Q: What are the two sequences?

A: The target is a GFA family protein from Paradevosia shaoguanensis: MSRLPRFPVEGRCLCGAASYVLAASPLAVYACHCRDCQRFASGPYAIGIIVNRKDMVFPQPAALASTQRRGDSGRIVRQFACAQCGTRLWHEADHAPDTIILRAGTLDEPGWARPAVHSWTRSRLPWVDLGDEPQFAGAVPSRDVLYDAWRAWLDAGET

The starting design is a 94-residue minibinder: GDEDEEEENAELLRQLRETLEQLLEEYKRVKNGEKMSNSSASERETALRILKILIRKAKKVIDKFENGNFSDQIRAQARDIKFMYESARERMSQ

This is the structural model for those sequences.
Amino acid sequence: MSRLPRFPVEGRCLCGAASYVLAASPLAVYACHCRDCQRFASGPYAIGIIVNRKDMVFPQPAALASTQRRGDSGRIVRQFACAQCGTRLWHEADHAPDTIILRAGTLDEPGWARPAVHSWTRSRLPWVDLGDEPQFAGAVPSRDVLYDAWRAWLDAGET
Amino acid sequence: GDEDEEEENAELLRQLRETLEQLLEEYKRVKNGEKMSNSSASERETALRILKILIRKAKKVIDKFENGNFSDQIRAQARDIKFMYESARERMSQ
């Protein structure tokens, strides 16, 4: 069986007021174990799905609330959530304007969104098992690491 | 409830029905080759599937309205579908 669903796929916030469609397969799926991501996800790690912005069908802007912050590198990150129920849907970074990063748990059927890389494992909660996927104690060196690992995961499922 | 609220709900339903008509027409034009003629077959098929999703969403919300469900969530979904159609059209023009 393919490791990907048939695209397009749908996602939404908890209350349904903000929804989206993802038209094509993502560039990467990864897990981040940093303390910020643990707080944003209210859980042990966050699963991010990097997608091309052009592959998104977006909800209306009025359905969303956004916040932004400046990271240690000086880059701006903008988080988007449902204005009604607060479900975090995706974030964007100004250094990569052609992509967005979806929250995997907002997909209607999230089971295919298995992380191919684990970053910031130095702050991994001690009871979380990571399996055999590539791990990085801190940040990945570049997004190419994420893209390559995801492609390798998909290619292995085709053989 | 409020007669002004009933008028607002009726107008929202009218707009959503109009959006559904536009979605159905766009679906036919893409399927018949009247739009996206320079796109690959794969790109046209993806567009058709997106339009089918939006058509199903529109029909579902219309059905809820016709059965008397005018909750804030359903009204928000109605407005969302109109904007999602605009977003899908932008994608198809690229």
């Amino acid at each position: 069986m393919s490791r990907l669903p048939r695209f397009p796929v749908e996602g939404r916030c908890l209350c349904g007021a903000a929804s989206y469609v993802l038209a094509a397969s993502p560039l990467a799926v990864y897990a981040c174990h940093c303390r910020d991501c643990q707080r944003f996800a209210s859980g042990p790690y966050a699963i991010g799905i990097i997608v091309n912005r052009k592959d998104m069908v977006f909800p209306q802007p009025a359905a969303l609330a956004s916040t932004q912050r400046r990271g240690d590198s000086g880059r701006i990150v903008r988080q988007f959530a449902c204005a009604q129920c607060g479900t975090r849907l995706w974030h964007e970074a100004d250094h990569a304007p052609d992509t967005i990063i979806l929250r995997a748990g907002t997909l209607d059927e999230p089971g295919w969104a298995r992380p191919a890389v684990h970053s910031w494992t130095r702050s991994r909660l001690p009871w979380v098992d990571l399996g055999d996927e590539p791990q990085f104690a801190g940040a990945v060196p570049s997004r190419d690491v994420l893209y390559d690992a995801w492609r390798a995961w998909l290619d292995a499922g085709e053989t | 409830g409020d007669e002004d609220e009933e008028e607002e709900n009726a107008e929202l339903l009218r707009q959503l029905r109009e959006t559904l008509e536009q979605l159905l027409e766009e679906y036919k034009r893409v399927k018949n080759g009247e739009k996206m003629s320079n796109s690959s077959a794969s790109e046209r098929e993806t567009a058709l599937r997106i339009l089918k999703i939006l058509i199903r969403k529109a029909k579902k919300v219309i059905d809820k309205f016709e059965n008397g469900n005018f909750s804030d969530q359903i009204r928000a979904q109605a407005r969302d579908i109109k904007f999602m159609y605009e977003s899908a059209r932008e994608r198809m023009s690229q």

Q: Where do they meet?

A: Binder helix 2 lies against target R6, P8, E10 and V21. Helix 3 runs across the target from C15 to A23 and from K54 to P61, a surface of strands, loops and short helical stretches. All structures and binding changes here come from computer prediction, not laboratory measurement.

Q: The first step swaps R to Q at position 91, in helix 3. What happens?

A: Predicted binding is reduced. R91 forms a salt bridge with target D55, hydrogen-bonds to the backbone of target K54 and rests against target A23. Glutamine, shorter and neutral, only grazes this patch, which probably explains the loss.

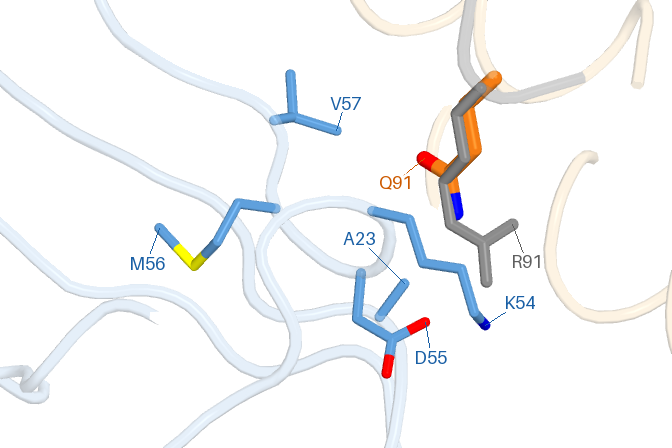
R to Q at position 91, with the old side chain gray, the new one orange and target residues, including A23, K54 and D55, blue. Only one of the repeated predictions is pictured each time, with dashes for its possible hydrogen bonds; the description keeps to bonds found in a majority of the models.

Q: What about I to V at position 53, in helix 2, with R to I at 91?

A: This is expected to be a much weaker binder. I53 touches target P8, E10 and V21, while the smaller valine reaches only E10. I91 leans on target K54 but gives up arginine's polar bonds. Either swap could contribute.

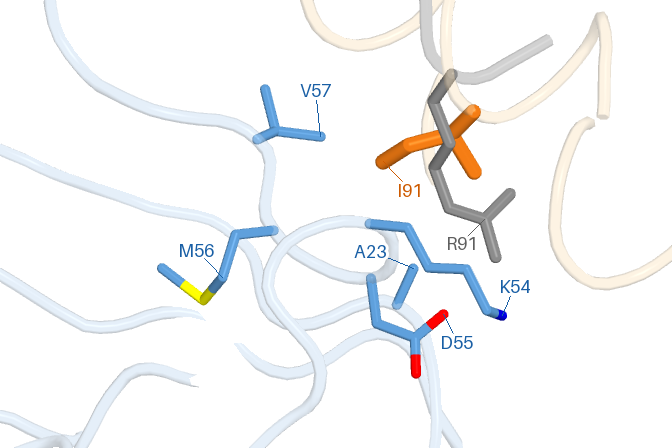
R to I at position 91, near target A23, K54 and D55.

Q: Next come I to Y at position 50, D to N at 80 and M to I at 84.

A: The design falls far behind in the prediction, with no reliable placement on the target. Originally, I50 contacts target P8 and V57, M84 contacts target Y20 and V57, and D80 hydrogen-bonds to target S19 and Q60. The new contacts are unknown, and no single swap can be blamed.

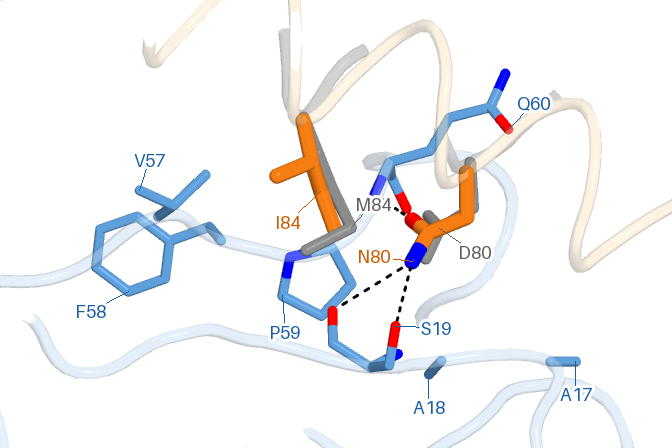
D to N at position 80 and M to I at 84, near target S19, V57 and Q60.

Q: And Q to W at position 77, F to K at 83 and M to A at 84?

A: Predicted binding is greatly reduced, and the docking is again uncertain. Q77 only skims target C15 and G16, but F83 lies against target Q60 and P61. Replacing that ring and the neighboring methionine plausibly strips away useful nonpolar surface.

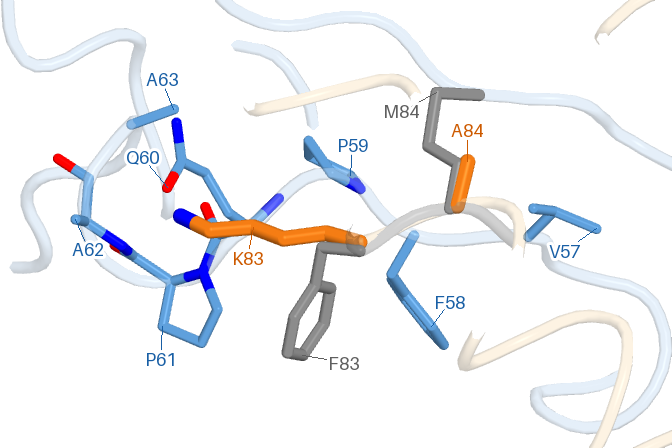
M to A at position 84 and F to K at 83, laid onto the earlier design's pose near target V57, Q60 and P61.

Q: What does R to K at position 79 do?

A: Predicted binding is essentially unchanged, so the starting design stays. Both positive side chains just brush target Q60 from helix 3. Binder Q77 and F83 pick up contacts with target G16 and F58, without evident benefit.

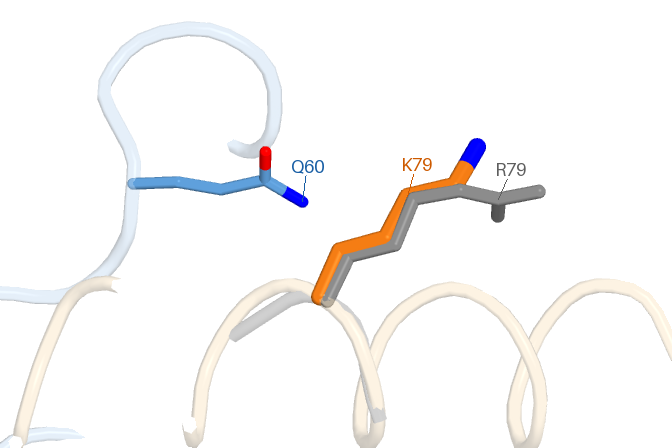
R to K at position 79, beside target Q60.

Q: Now R to W at position 49, D to Q at 80 and A to W at 88?

A: Together they are expected to hurt badly. W49 still touches target R6 and P8 but loses arginine's hydrogen bond to the target F7 backbone. Q80 no longer bonds to target Q60. W88 meets target V57, as alanine does, but its bulk may displace binder S87, which loses target V57 and F58.

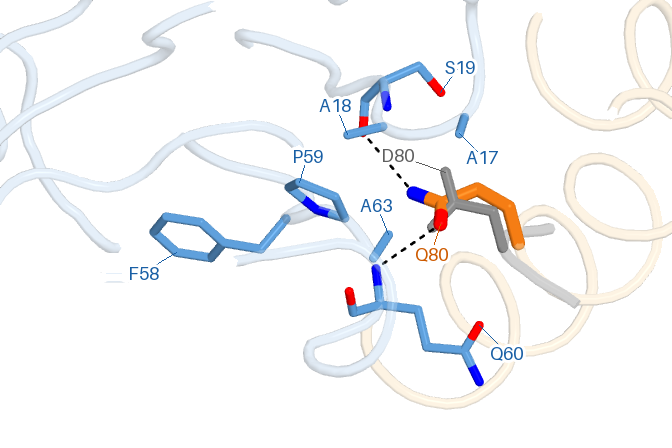
D to Q at position 80, near target S19, P59 and Q60.

Q: How about F to R at position 83, M to L at 84 and M to V at 92?

A: The variant comes out far behind, and the prediction cannot settle on a bound arrangement. M92 has no consistent target contact, so suspicion falls more on losing the F83 ring or the fit of M84 against target Y20 and V57.

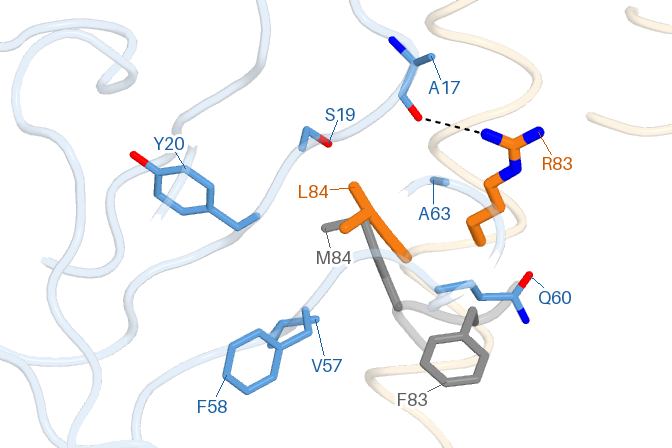
M to L at position 84 and F to R at 83, near target Y20, V57 and Q60.

Q: Then F to Y at position 83, E to G at 86 and R to W at 91?

A: This is expected to be a stronger binder and becomes the best design so far. Y83 extends the ring's contact to the whole target stretch from F58 to P61. W91 keeps target A23 but drops the salt bridge, while binder Q94 gains a hydrogen bond to the target K54 backbone. Position 86 stays off the interface. Broader aromatic packing may outweigh the lost contacts, though the credit cannot be divided.

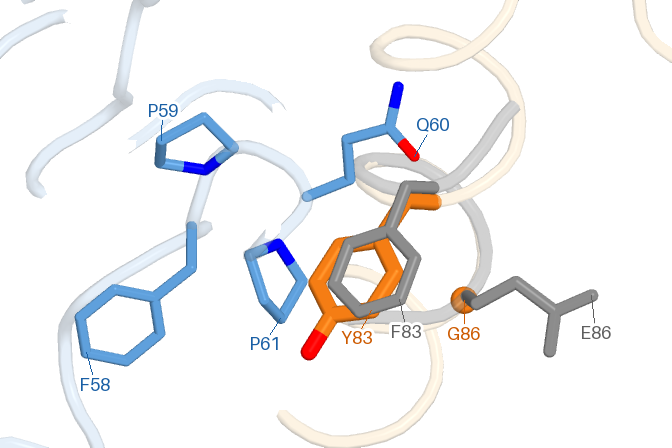
F to Y at position 83 and E to G at 86, with target F58 through P61.

Q: On that design, what does I to F at position 50 do?

A: It is expected to hurt severely, leaving no dependable model of the complex. I50 sits against target P8, and a rigid ring is probably too bulky there. That would also fit the earlier result with tyrosine.

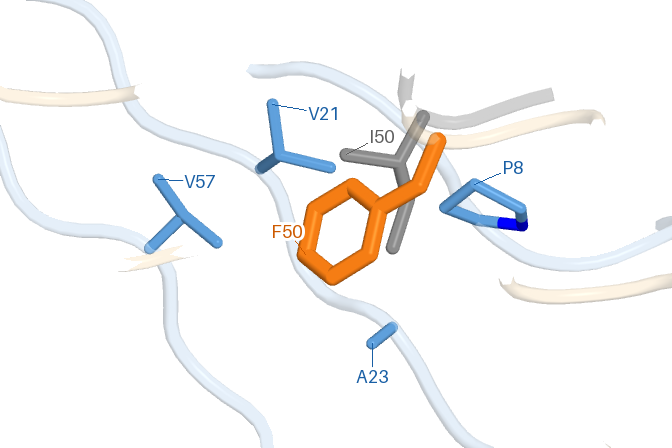
I to F at position 50, near target P8, V21 and V57.

Q: And I to V at position 50, D to N at 72 and M to F at 84?

A: Predicted binding drops steeply, and the binder's position is unresolved. D72 makes only glancing contact with target Q84. Valine may fall short of target P8, or phenylalanine may crowd target Y20 and V57, but this step cannot separate them.

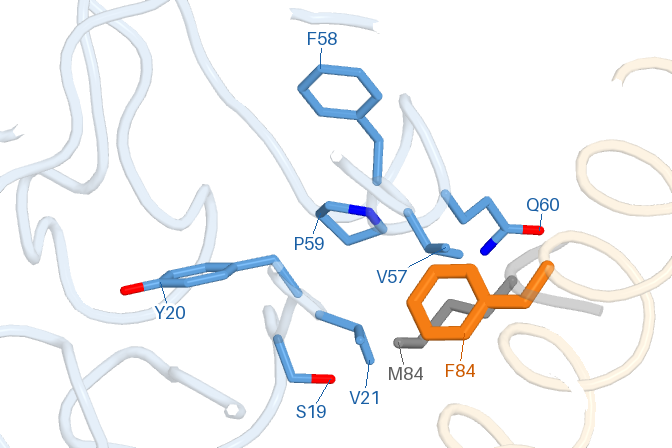
M to F at position 84, near target Y20 and V57.

Q: What follows from R to Q at position 56, A to L at 76 and M to L at 84?

A: A much weaker binder is expected. Q56 loses the salt bridge that R56 makes from helix 2 to target E10. L76 gains contact with target A17 and Q84, and L84 trades target Y20 for S19. Binder D80 also lets go of target P59 and Q60, suggesting that helix 3 sits differently.

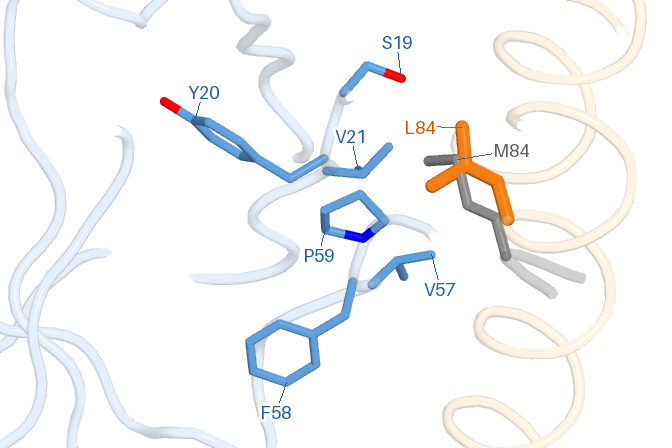
M to L at position 84, near target S19, Y20 and V57.

Q: What about D to N at position 80 alone?

A: Predicted binding is improved, making this the best design so far. Asparagine keeps the contact with target P59 and the hydrogen bond to the Q60 backbone, and adds one to target S19. Binder I50 and M84 also gain packing. A neutral group may be easier to bury here than a charge.

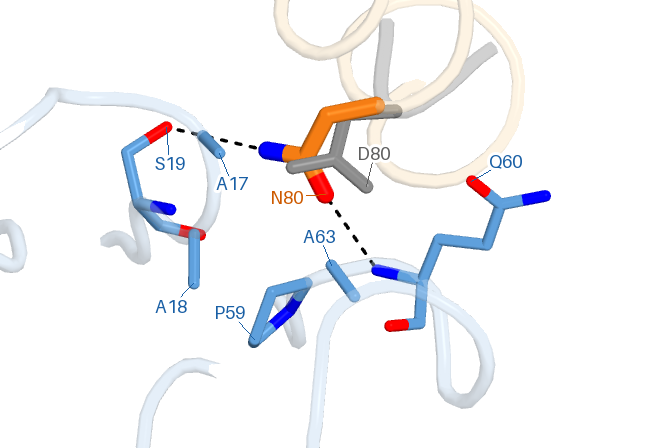
D to N at position 80, near target S19, P59 and Q60.

Q: Next are R to Y at position 79, Y to F at 83 and W to Y at 91.

A: The prediction comes out about level, so these are not kept. Y79 remains at the fringe of target Q60, F83 covers target F58 through P61, and Y91 touches target A23 and D55 as tryptophan does. The rings at 83 and 91 appear to matter more than their exact identity.

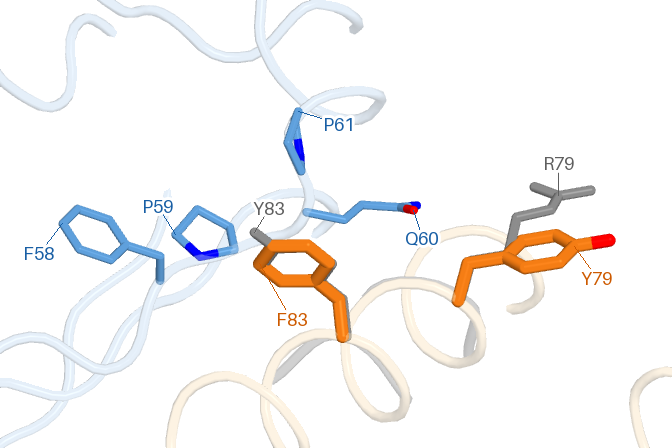
Y to F at position 83 and R to Y at 79, with target F58 through P61.

Q: And E to D at position 45, in helix 2?

A: Predicted binding hardly moves, and the swap is dropped. Glutamate has no lasting target contact, and aspartate only grazes target R6, apparently too lightly for their opposite charges to count.

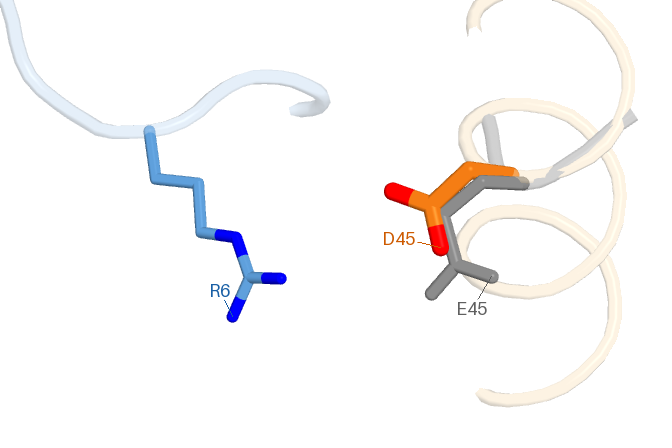
E to D at position 45, near target R6.

Q: How do Q to H at position 73 and N to S at 80 fare?

A: They come out ahead in the prediction and give the best design so far. H73, in helix 3, keeps target C15 and adds A17. S80 gives up target S19 and P59 but retains the hydrogen bond to the Q60 backbone. Binder D72, Q77 and W91 gain hydrogen bonds to target Q84, G16 and D55, respectively. The helix may seat better, though neither swap is tested alone.

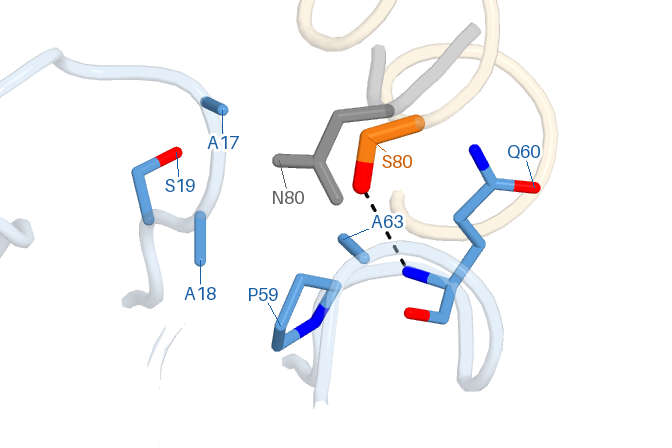
N to S at position 80, near target S19, P59 and Q60.

Q: What about R to F at position 49 with Y to L at 83?

A: The pair is expected to hurt greatly, and no trustworthy binding mode emerges. Phenylalanine cannot make arginine's hydrogen bond to the target F7 backbone, and leucine lacks the flat ring that covers target F58 through P61. Either loss could matter.

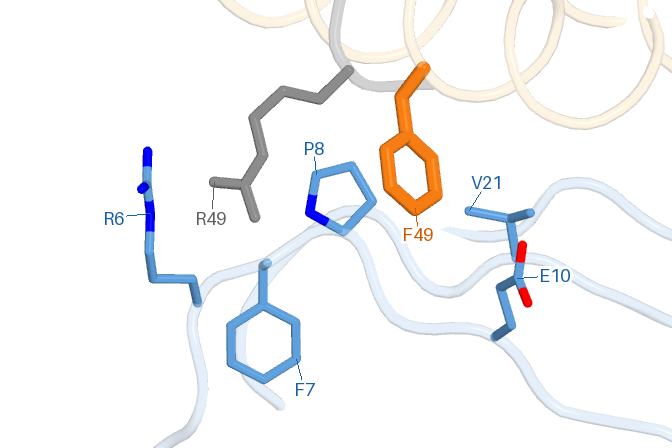
R to F at position 49, near target R6, F7 and P8.

Q: Now K to Q at position 57, A to G at 76 and S to N at 80?

A: Predicted binding is sharply reduced. In helix 2, Q57 replaces the salt bridge to target E10 with a hydrogen bond. G76 loses most contact with target A17, and glycine can loosen a helix. N80 regains target S19 and P59. Since asparagine serves well earlier, the other swaps are likelier causes.

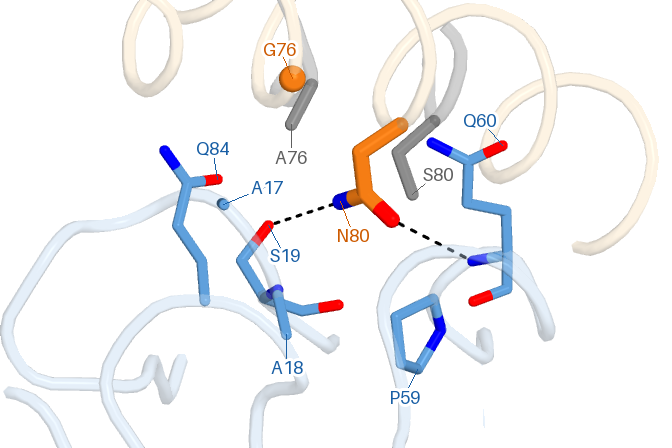
S to N at position 80 and A to G at 76, near target A17, S19 and Q60.

Q: And K to R at position 28?

A: Predicted binding stays about the same, so the swap is not carried forward. Neither side chain engages the target from helix 1. A new hydrogen bond from the binder H73 backbone to target Q84 brings no clear gain.

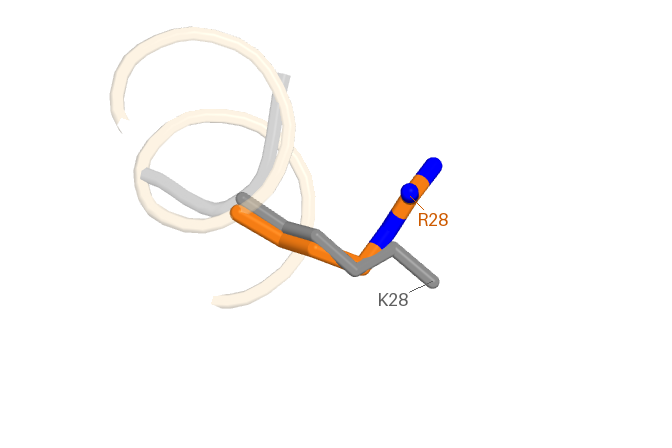
K to R at position 28, with no target residue close enough to draw.

Q: Which design is best overall?

A: The one carrying Q to H at position 73, D to S at 80, F to Y at 83, E to G at 86 and R to W at 91. It comes out far ahead of the start, with a confidently predicted interface: GDEDEEEENAELLRQLRETLEQLLEEYKRVKNGEKMSNSSASERETALRILKILIRKAKKVIDKFENGNFSDHIRAQARSIKYMYGSAREWMSQ

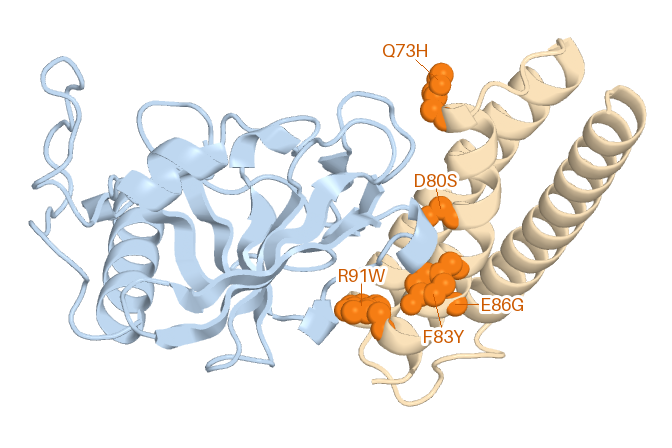
The final complex, with the target pale blue, the binder pale orange and side chains that differ from the start as orange spheres.

Q: So what does this target want from a binder?

A: On helix 2, the predictions favor isoleucines at 50 and 53 against target P8, R49 bonding to the target F7 backbone, and positive side chains at 56 and 57 facing target E10.

On helix 3, they favor H73 and A76 by target A17, a small, neutral hydrogen-bonding residue at 80 for the target Q60 backbone, and an aromatic ring at 83 over target F58 through P61. Around target V57, they favor M84 and the small S87 and A88. Position 91 does well with tryptophan or tyrosine against target A23 and D55.

The clearest things to avoid are a ring at 50 and glutamine at 91. Replacing M84, removing the ring at 83 or neutralizing 56 or 57 also looks unfavorable, though that evidence comes only from combined swaps.